Reading a nanobody interface, edit by edit

The binder covers a face of β-strands and neighbouring loops on a DUF4367 domain-containing protein from Paenibacus, a surface that mixes tyrosines and aliphatic side chains with acidic ones. The structures and outcomes here are model predictions, plausible but never checked by measurement.

Target sequence: MKKYILLILLVFAASGNTCSASPQVTEKILHETQVKFKPIYLEVPKTWKVVTKTYKTQYIISYFSSDDDFILGLVEQNSDNKKIDSSKSPTASTYTLNSITYHYYPYVGEAKGGALYWIDDGVYFDMDSHKLTKDEMINLAQTI

Starting nanobody (VHH): EVQLVESGGGLVQAGGSLRLSCVASGIDFDNDPVAWYRQPPGNERDWVATISHFITLYADSVKGRFTVSRDNAKNTLYLQMNSLEPEDTATYYCWDQLNGIWGQGTLVTVSS

Predicted structure:
Amino acid sequence: MKKYILLILLVFAASGNTCSASPQVTEKILHETQVKFKPIYLEVPKTWKVVTKTYKTQYIISYFSSDDDFILGLVEQNSDNKKIDSSKSPTASTYTLNSITYHYYPYVGEAKGGALYWIDDGVYFDMDSHKLTKDEMINLAQTI
Amino acid sequence: EVQLVESGGGLVQAGGSLRLSCVASGIDFDNDPVAWYRQPPGNERDWVATISHFITLYADSVKGRFTVSRDNAKNTLYLQMNSLEPEDTATYYCWDQLNGIWGQGTLVTVSS
């Protein structure tokens, strides 16, 4: 016979009649304003340089060549209230893999360059490049 | 309720300058890819400039003369137009690419 003793000490103070604001409301507000994840990096060549900044509730990650030429940028933030609806854009296209839908918005008149948006595991991603093709951007996005 | 409203259009002499504004309401412009387009009288709309979080691009016809910028605190996109030419005569529109929303346009007329 397996025998165990469970002791739970609950220290609670019962106060009289209080009609104050709920602590749970305060926790929700603080919880919603905090970044809840560490920066997530693309798998890129080792010769590339990476600069990360925090601004408000966003990580702003810039990727440069070994010669300091800007290649792409990635913004990461909580996806809470964000939605991506590319159906109203005549130039947008979508690609779905592993239950993640990538929304691509080409810069007009360019064979390369655009913005790529997706949501994965509660994180909203915004990738921009003027040097990469759609397929190159999607391939990088899949390394996350 | 969701609107983009352009302003600052008008009549200007060739070589002059104008500054256009696009104010967003009902949405947050914050770092969305947004663009200026123009539609010359009797023609299709043409792309002018795009600003995103990292990148600013211009059509060749306006490079060096036009500057796009934004003020996220005011939810406003700007187009500074210098050295205006009669060929710049058009209705100018802003477009929030992510939300698929167009402004109503502002007319710019450049007289010779």

Numbering runs sequentially along each chain, not by an antibody scheme. Every edit is to the binder, and each variant is built on and compared with the working design, the best so far.

1. Does Ser52→Val in CDR2 hurt or help binding? Result: it is predicted to hurt greatly. Ser52 hydrogen-bonds to target Tyr107 and Asp128, and with valine the binder finds no reliable placement. Valine has no hydroxyl to offer these polar partners, which probably explains the loss.

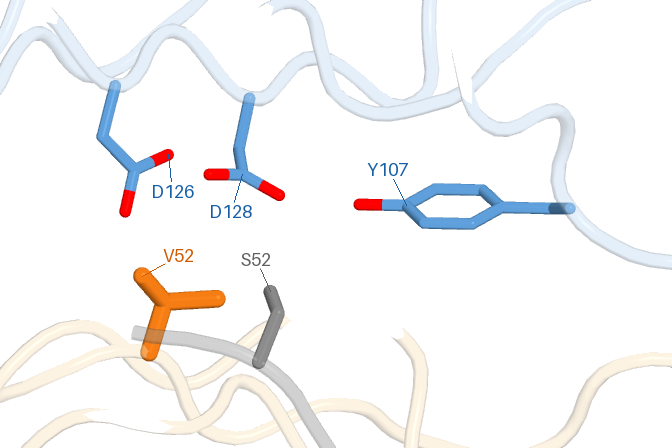
Ser52→Val beside target Tyr107 and Asp128, with the old side chain gray, the new one orange and target residues blue. The close-ups each come from a single predicted structure, whose polar contacts are dashed; only those that persist from model to model count as bonds in the text.

2. Is Leu98→Phe in CDR3 a favourable change? Result: yes, predicted binding improves, and the edit joins the working design. Leucine rests against target Tyr105 and Tyr117; phenylalanine keeps both and reaches target Ile84, suggesting that the larger ring fills this hydrophobic patch better. Elsewhere, binder Gln97 gains hydrogen bonds to target Ser89 and Thr91, while binder Ser52 picks up packing against target Tyr107 and binder Thr50 loses it.

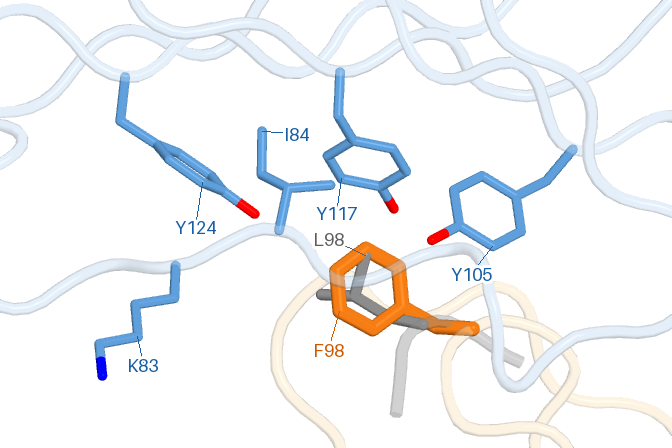
Leu98→Phe among target Ile84, Tyr105 and Tyr117.

3. Assume Pro33→Ile, Ile55→Val and Trp95→His are introduced. Does binding drop? Result: no, it is predicted to rise, and all three carry forward. In CDR1, position 33 trades target Tyr117 for Tyr105 and Ala115. The shorter Val55 keeps target Tyr107 and His130 but gives up Phe70. Trp95 only grazes the target, and histidine makes no lasting contact. No single edit can take the credit.

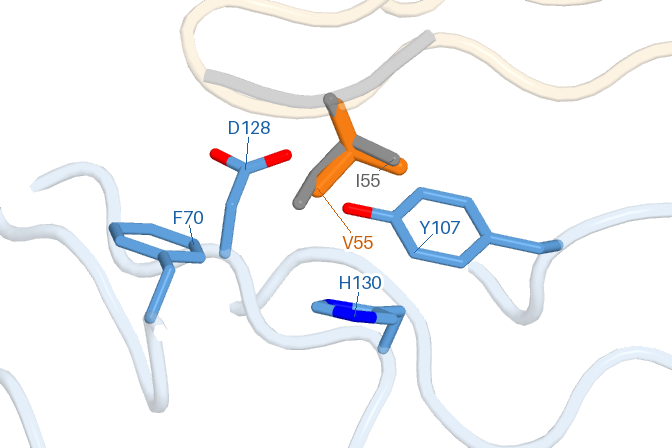
Ile55→Val near target Phe70, Tyr107 and His130.

4. What do Asp32→Gly, Leu57→Arg and Gln97→Phe do to affinity? Result: they lower predicted affinity sharply, leaving no dependable complex. Asp32 only brushes target Tyr117, but Leu57 lies against target Tyr107, and Gln97 hydrogen-bonds to target Ser89, Thr91 and the backbone of Pro106. Losing the glutamine amide or the leucine packing could each be responsible.

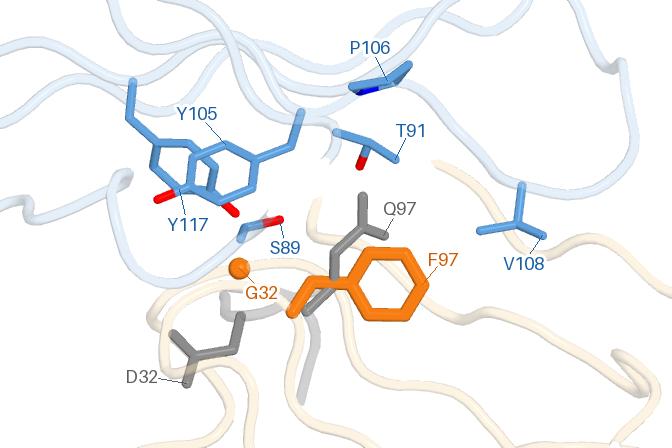
Gln97→Phe and Asp32→Gly laid onto the working design's pose, with target Thr91, Pro106 and Tyr117.

5. Does Phe54→Tyr in CDR2 help or hurt? Result: it hurts predicted binding badly. Phe54 nestles among target Ile60, Phe70, Gly73, Leu74, Val75 and Asp128. Tyrosine loses Ile60, Leu74 and Val75 from that set, and binder Gln97 loses its bond to target Ser89. This largely nonpolar pocket seems a poor home for an added hydroxyl.

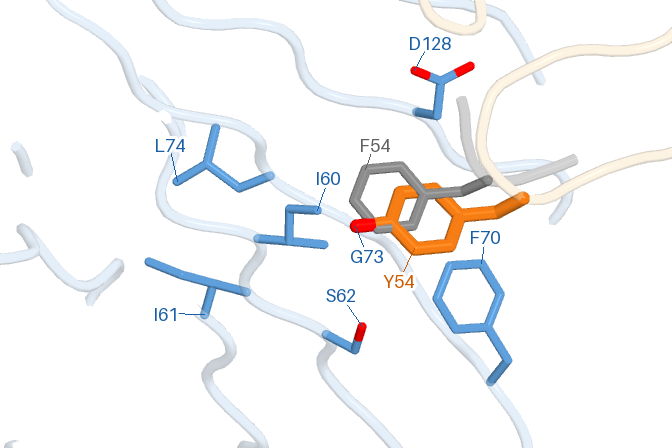
Phe54→Tyr among target Ile60, Phe70, Gly73 and Leu74.

6. Are Phe54→Asp, Phe98→Asp and Gly100→His favourable together? Result: no, they are strongly unfavourable for modelled binding, and no convincing pose emerges. Short carboxylates replace the rings that meet target Ile60 and Phe70 at one site and target Tyr105 and Tyr117 at the other. That likely matters more than changing Gly100, which merely skims target Lys88.

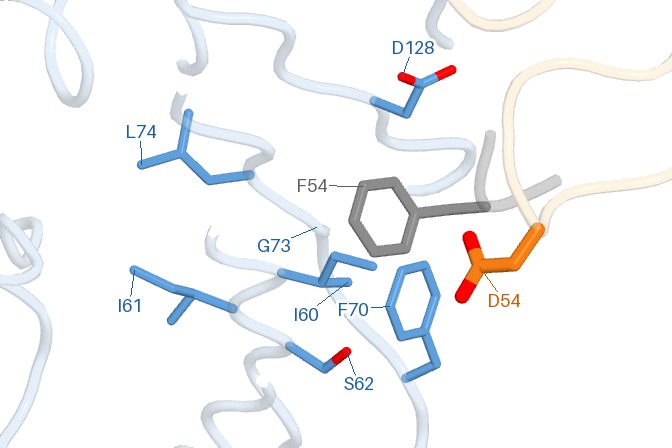
Phe54→Asp laid onto the working design's pose, with target Ile60, Phe70 and Asp128.

7. Suppose Ser52→Pro, Phe54→Asp and Asn99→Asp are made. Does binding drop? Result: yes, it is predicted to drop steeply, with no trustworthy placement. Proline lacks the serine hydroxyl that bonds to target Asp128, and Asp54 would swap hydrophobic packing for a like charge near that same residue. Either could be costly, whereas Asn99 has only a glancing contact with target Lys88 to lose.

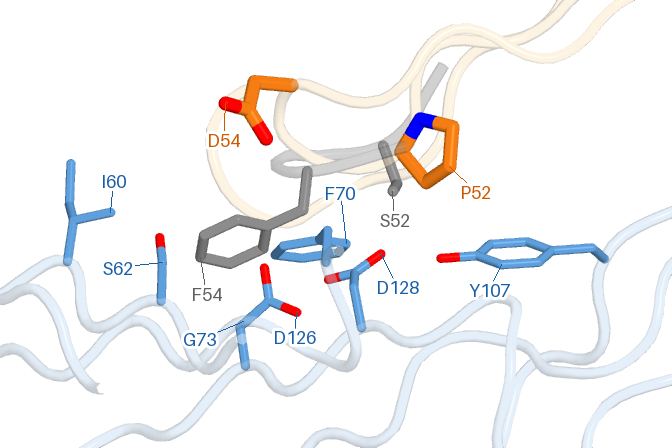
Phe54→Asp and Ser52→Pro laid onto the working design's pose, with target Phe70, Tyr107 and Asp128.

8. What happens to affinity with Asp32→Arg, Leu57→Met and Asn99→Trp? Result: computed affinity falls a long way. Positions 32 and 99 stay at the fringe, near target Tyr117 and Lys88 respectively. Methionine keeps leucine's contact with target Tyr107 and adds Glu110. These contacts do not explain the fall.

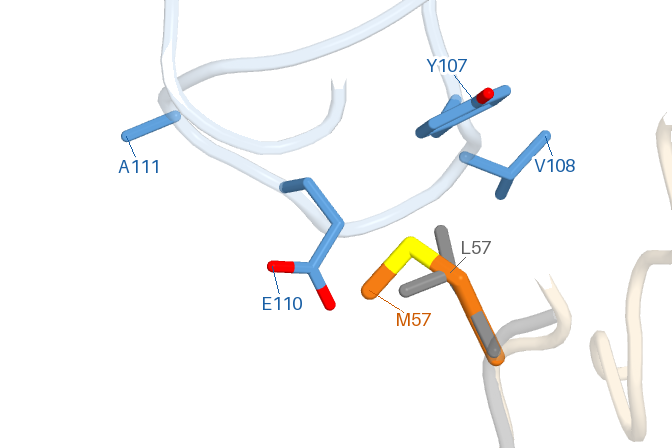
Leu57→Met beside target Tyr107 and Glu110.

9. Does Ile33→Ala hurt or help? Result: it is predicted to hurt binding severely. Isoleucine presses against target Tyr105 and Ala115, whereas alanine scarcely reaches target Tyr117. The binder shifts: its Phe98 gains target Tyr124, but its Asn31, Ser52 and Gln97 lose hydrogen bonds to target Tyr117, Tyr107 and Ser89 respectively. Nonpolar bulk here appears to brace the wider interface.

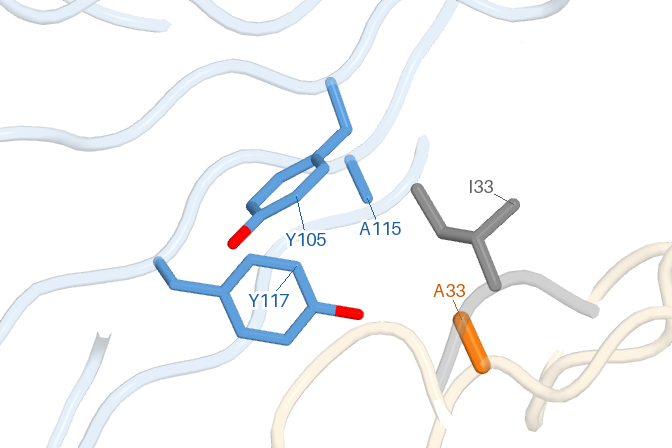
Ile33→Ala near target Tyr105, Ala115 and Tyr117.

10. Is Leu57→Asp in CDR2 favourable? Result: no, it is highly unfavourable for predicted binding. Leucine's packing on target Tyr107 gives way to a negative charge close to target Glu110, and binder Val55 loses touch with target His130. Repulsion and lost packing probably both contribute.

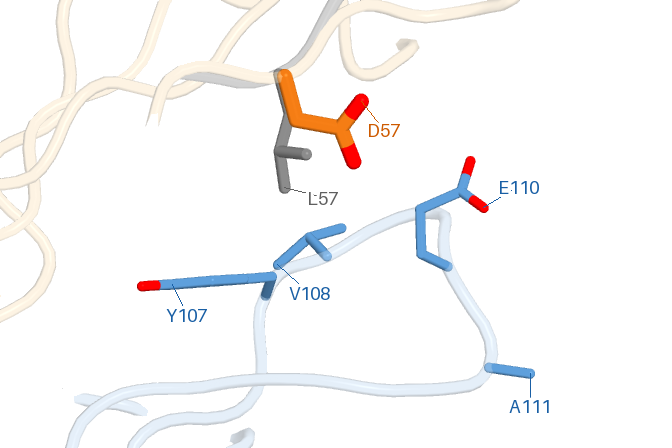
Leu57→Asp beside target Tyr107 and Glu110.

11. Assume Ser52→Val, Gln97→Arg and Phe98→Trp are introduced. Does binding drop? Result: yes, a large drop is predicted. The binder adopts a different pose, with Val52 against target Asp128 but without serine's hydrogen bonds. Arg97 abandons glutamine's partners for salt bridges to target Asp126 and Asp128, and Trp98 leaves phenylalanine's patch for target Gln77, Lys82 and Tyr124. New salt bridges apparently cannot repay the contacts given up.

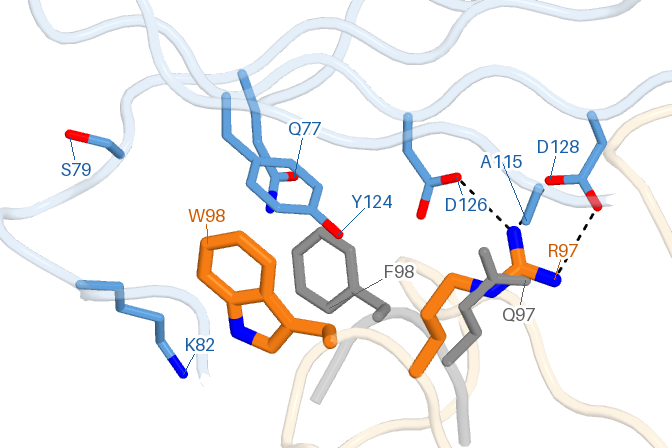
Gln97→Arg and Phe98→Trp, with the old binder laid onto the new pose near target Tyr124, Asp126 and Asp128.

12. What does Phe98→Trp alone do to affinity? Result: it lowers predicted affinity. Tryptophan still packs against target Tyr105 and Tyr117 and adds Tyr124, but loses target Ile84 and the backbone hydrogen bond to Tyr105. The indole may be too large to sit as phenylalanine does.

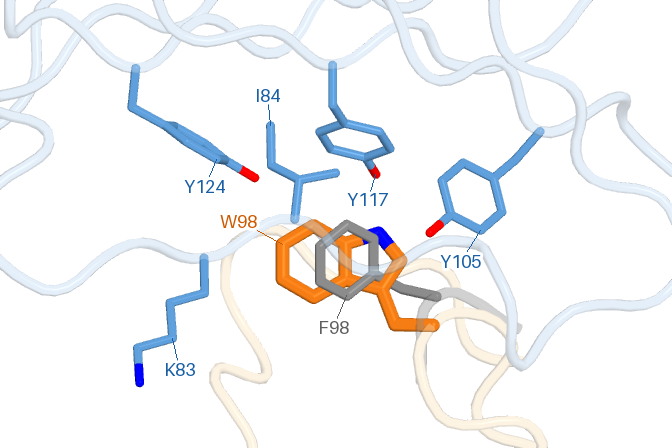
Phe98→Trp among target Ile84, Tyr105, Tyr117 and Tyr124.

13. Does His53→Phe in CDR2 hurt or help? Result: it helps predicted binding and enters the working design. Both rings lie on target Ile60 and Val75, but the less polar phenylalanine plausibly suits those aliphatic side chains better. Backbone hydrogen bonds also appear, linking binder Phe53 and Phe54 to target Asp128, and binder Ile33 to target Tyr117.

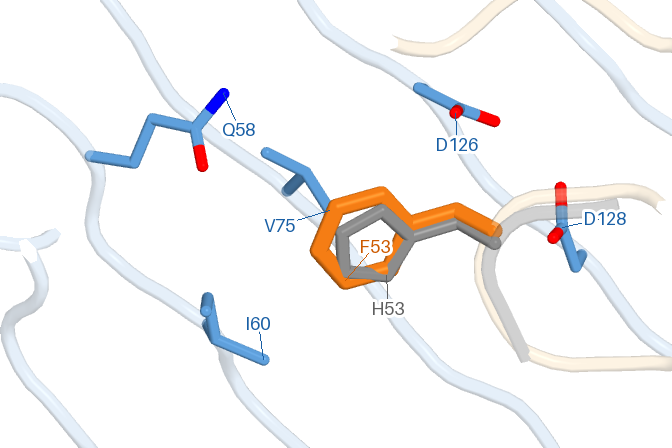
His53→Phe near target Ile60, Val75 and Asp128.

14. Is Thr50→Val in CDR2 a favourable change? Result: no, binding is predicted to be far weaker. Threonine contacts target Tyr107, while the similarly sized valine meets target Val108 instead. Binder Ile33 loses its packing on target Tyr107 and its bond to Tyr117, and binder Phe53 loses its bond to target Asp128. Exchanging a hydroxyl for a methyl may unsettle how the loops sit.

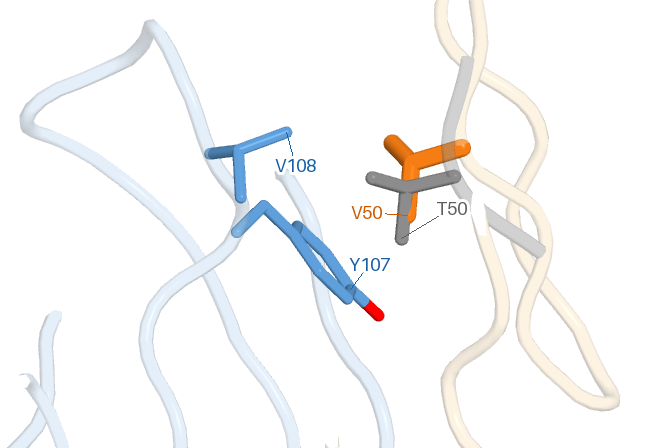
Thr50→Val beside target Tyr107 and Val108.

15. Suppose Asp32→Val, Thr50→Phe and Leu57→Ile are made. Does binding drop? Result: yes, it is predicted to drop. Val32 loses aspartate's faint touch on target Tyr117. Positions 50 and 57 both keep target Tyr107, Phe50 adds target Val108, and binder Trp47 gains target Gly109. However, binder Ile33 loses the same contacts as in the previous variant, and binder Ser52 loses its bond to target Tyr107. Those losses may outweigh the extra packing.

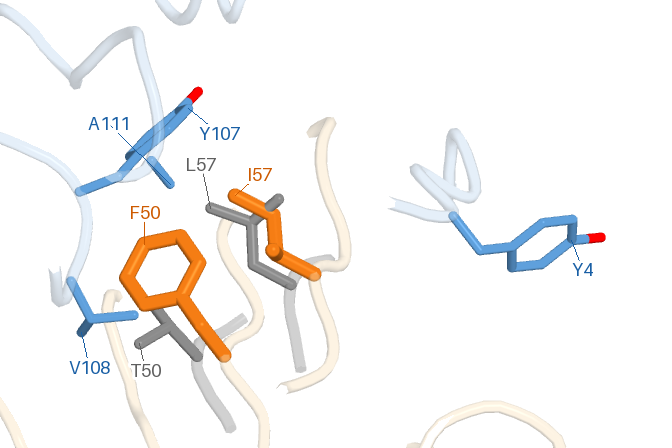
Leu57→Ile and Thr50→Phe near target Tyr107 and Val108.

16. What does Asp30→Thr in CDR1 do to affinity? Result: it leaves predicted affinity about level, and the edit is not kept. Aspartate only grazes target Gln58, and threonine has no persistent contact, so little seems to be at stake here.

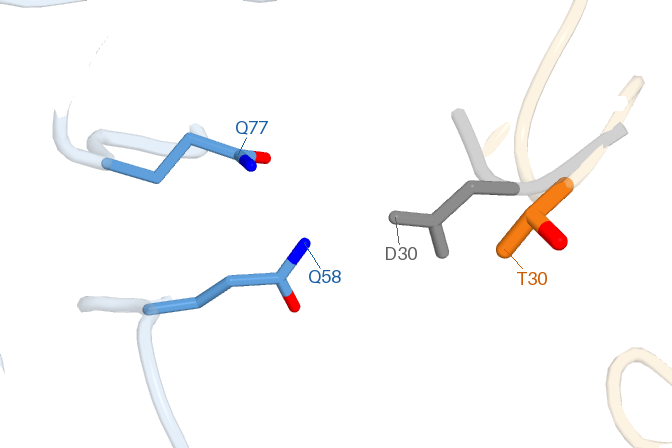
Asp30→Thr near target Gln58 and Gln77.

The best design overall is variant 13, which carries Pro33→Ile, His53→Phe, Ile55→Val, Trp95→His and Leu98→Phe. It is predicted to bind far better than the starting nanobody, through a confidently modelled interface.

Final sequence: EVQLVESGGGLVQAGGSLRLSCVASGIDFDNDIVAWYRQPPGNERDWVATISFFVTLYADSVKGRFTVSRDNAKNTLYLQMNSLEPEDTATYYCHDQFNGIWGQGTLVTVSS

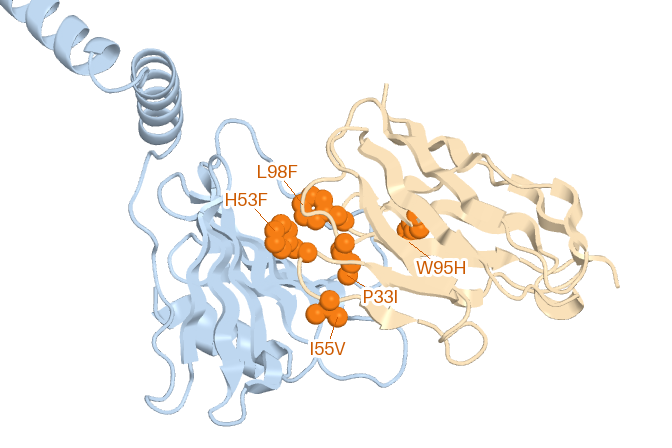
The whole final complex, with the target pale blue, the binder pale orange and side chains that differ from the start as orange spheres.

The predictions favour a binder with well-fitted nonpolar side chains flanked by hydrogen bonds. Phenylalanine is preferred at binder positions 53 and 54, over target Ile60 and Val75, and at 98, against target Ile84, Tyr105 and Tyr117. Position 33 wants aliphatic bulk like isoleucine's. Around target Tyr107, the predictions favour keeping binder Thr50, Leu57 and Ser52, which also bonds to target Asp128. Binder Gln97 supplies further hydrogen bonds, though it is never edited alone. They disfavour tyrosine at 54, tryptophan at 98, alanine at 33, valine at 50 or 52, and an acid at 57 near target Glu110.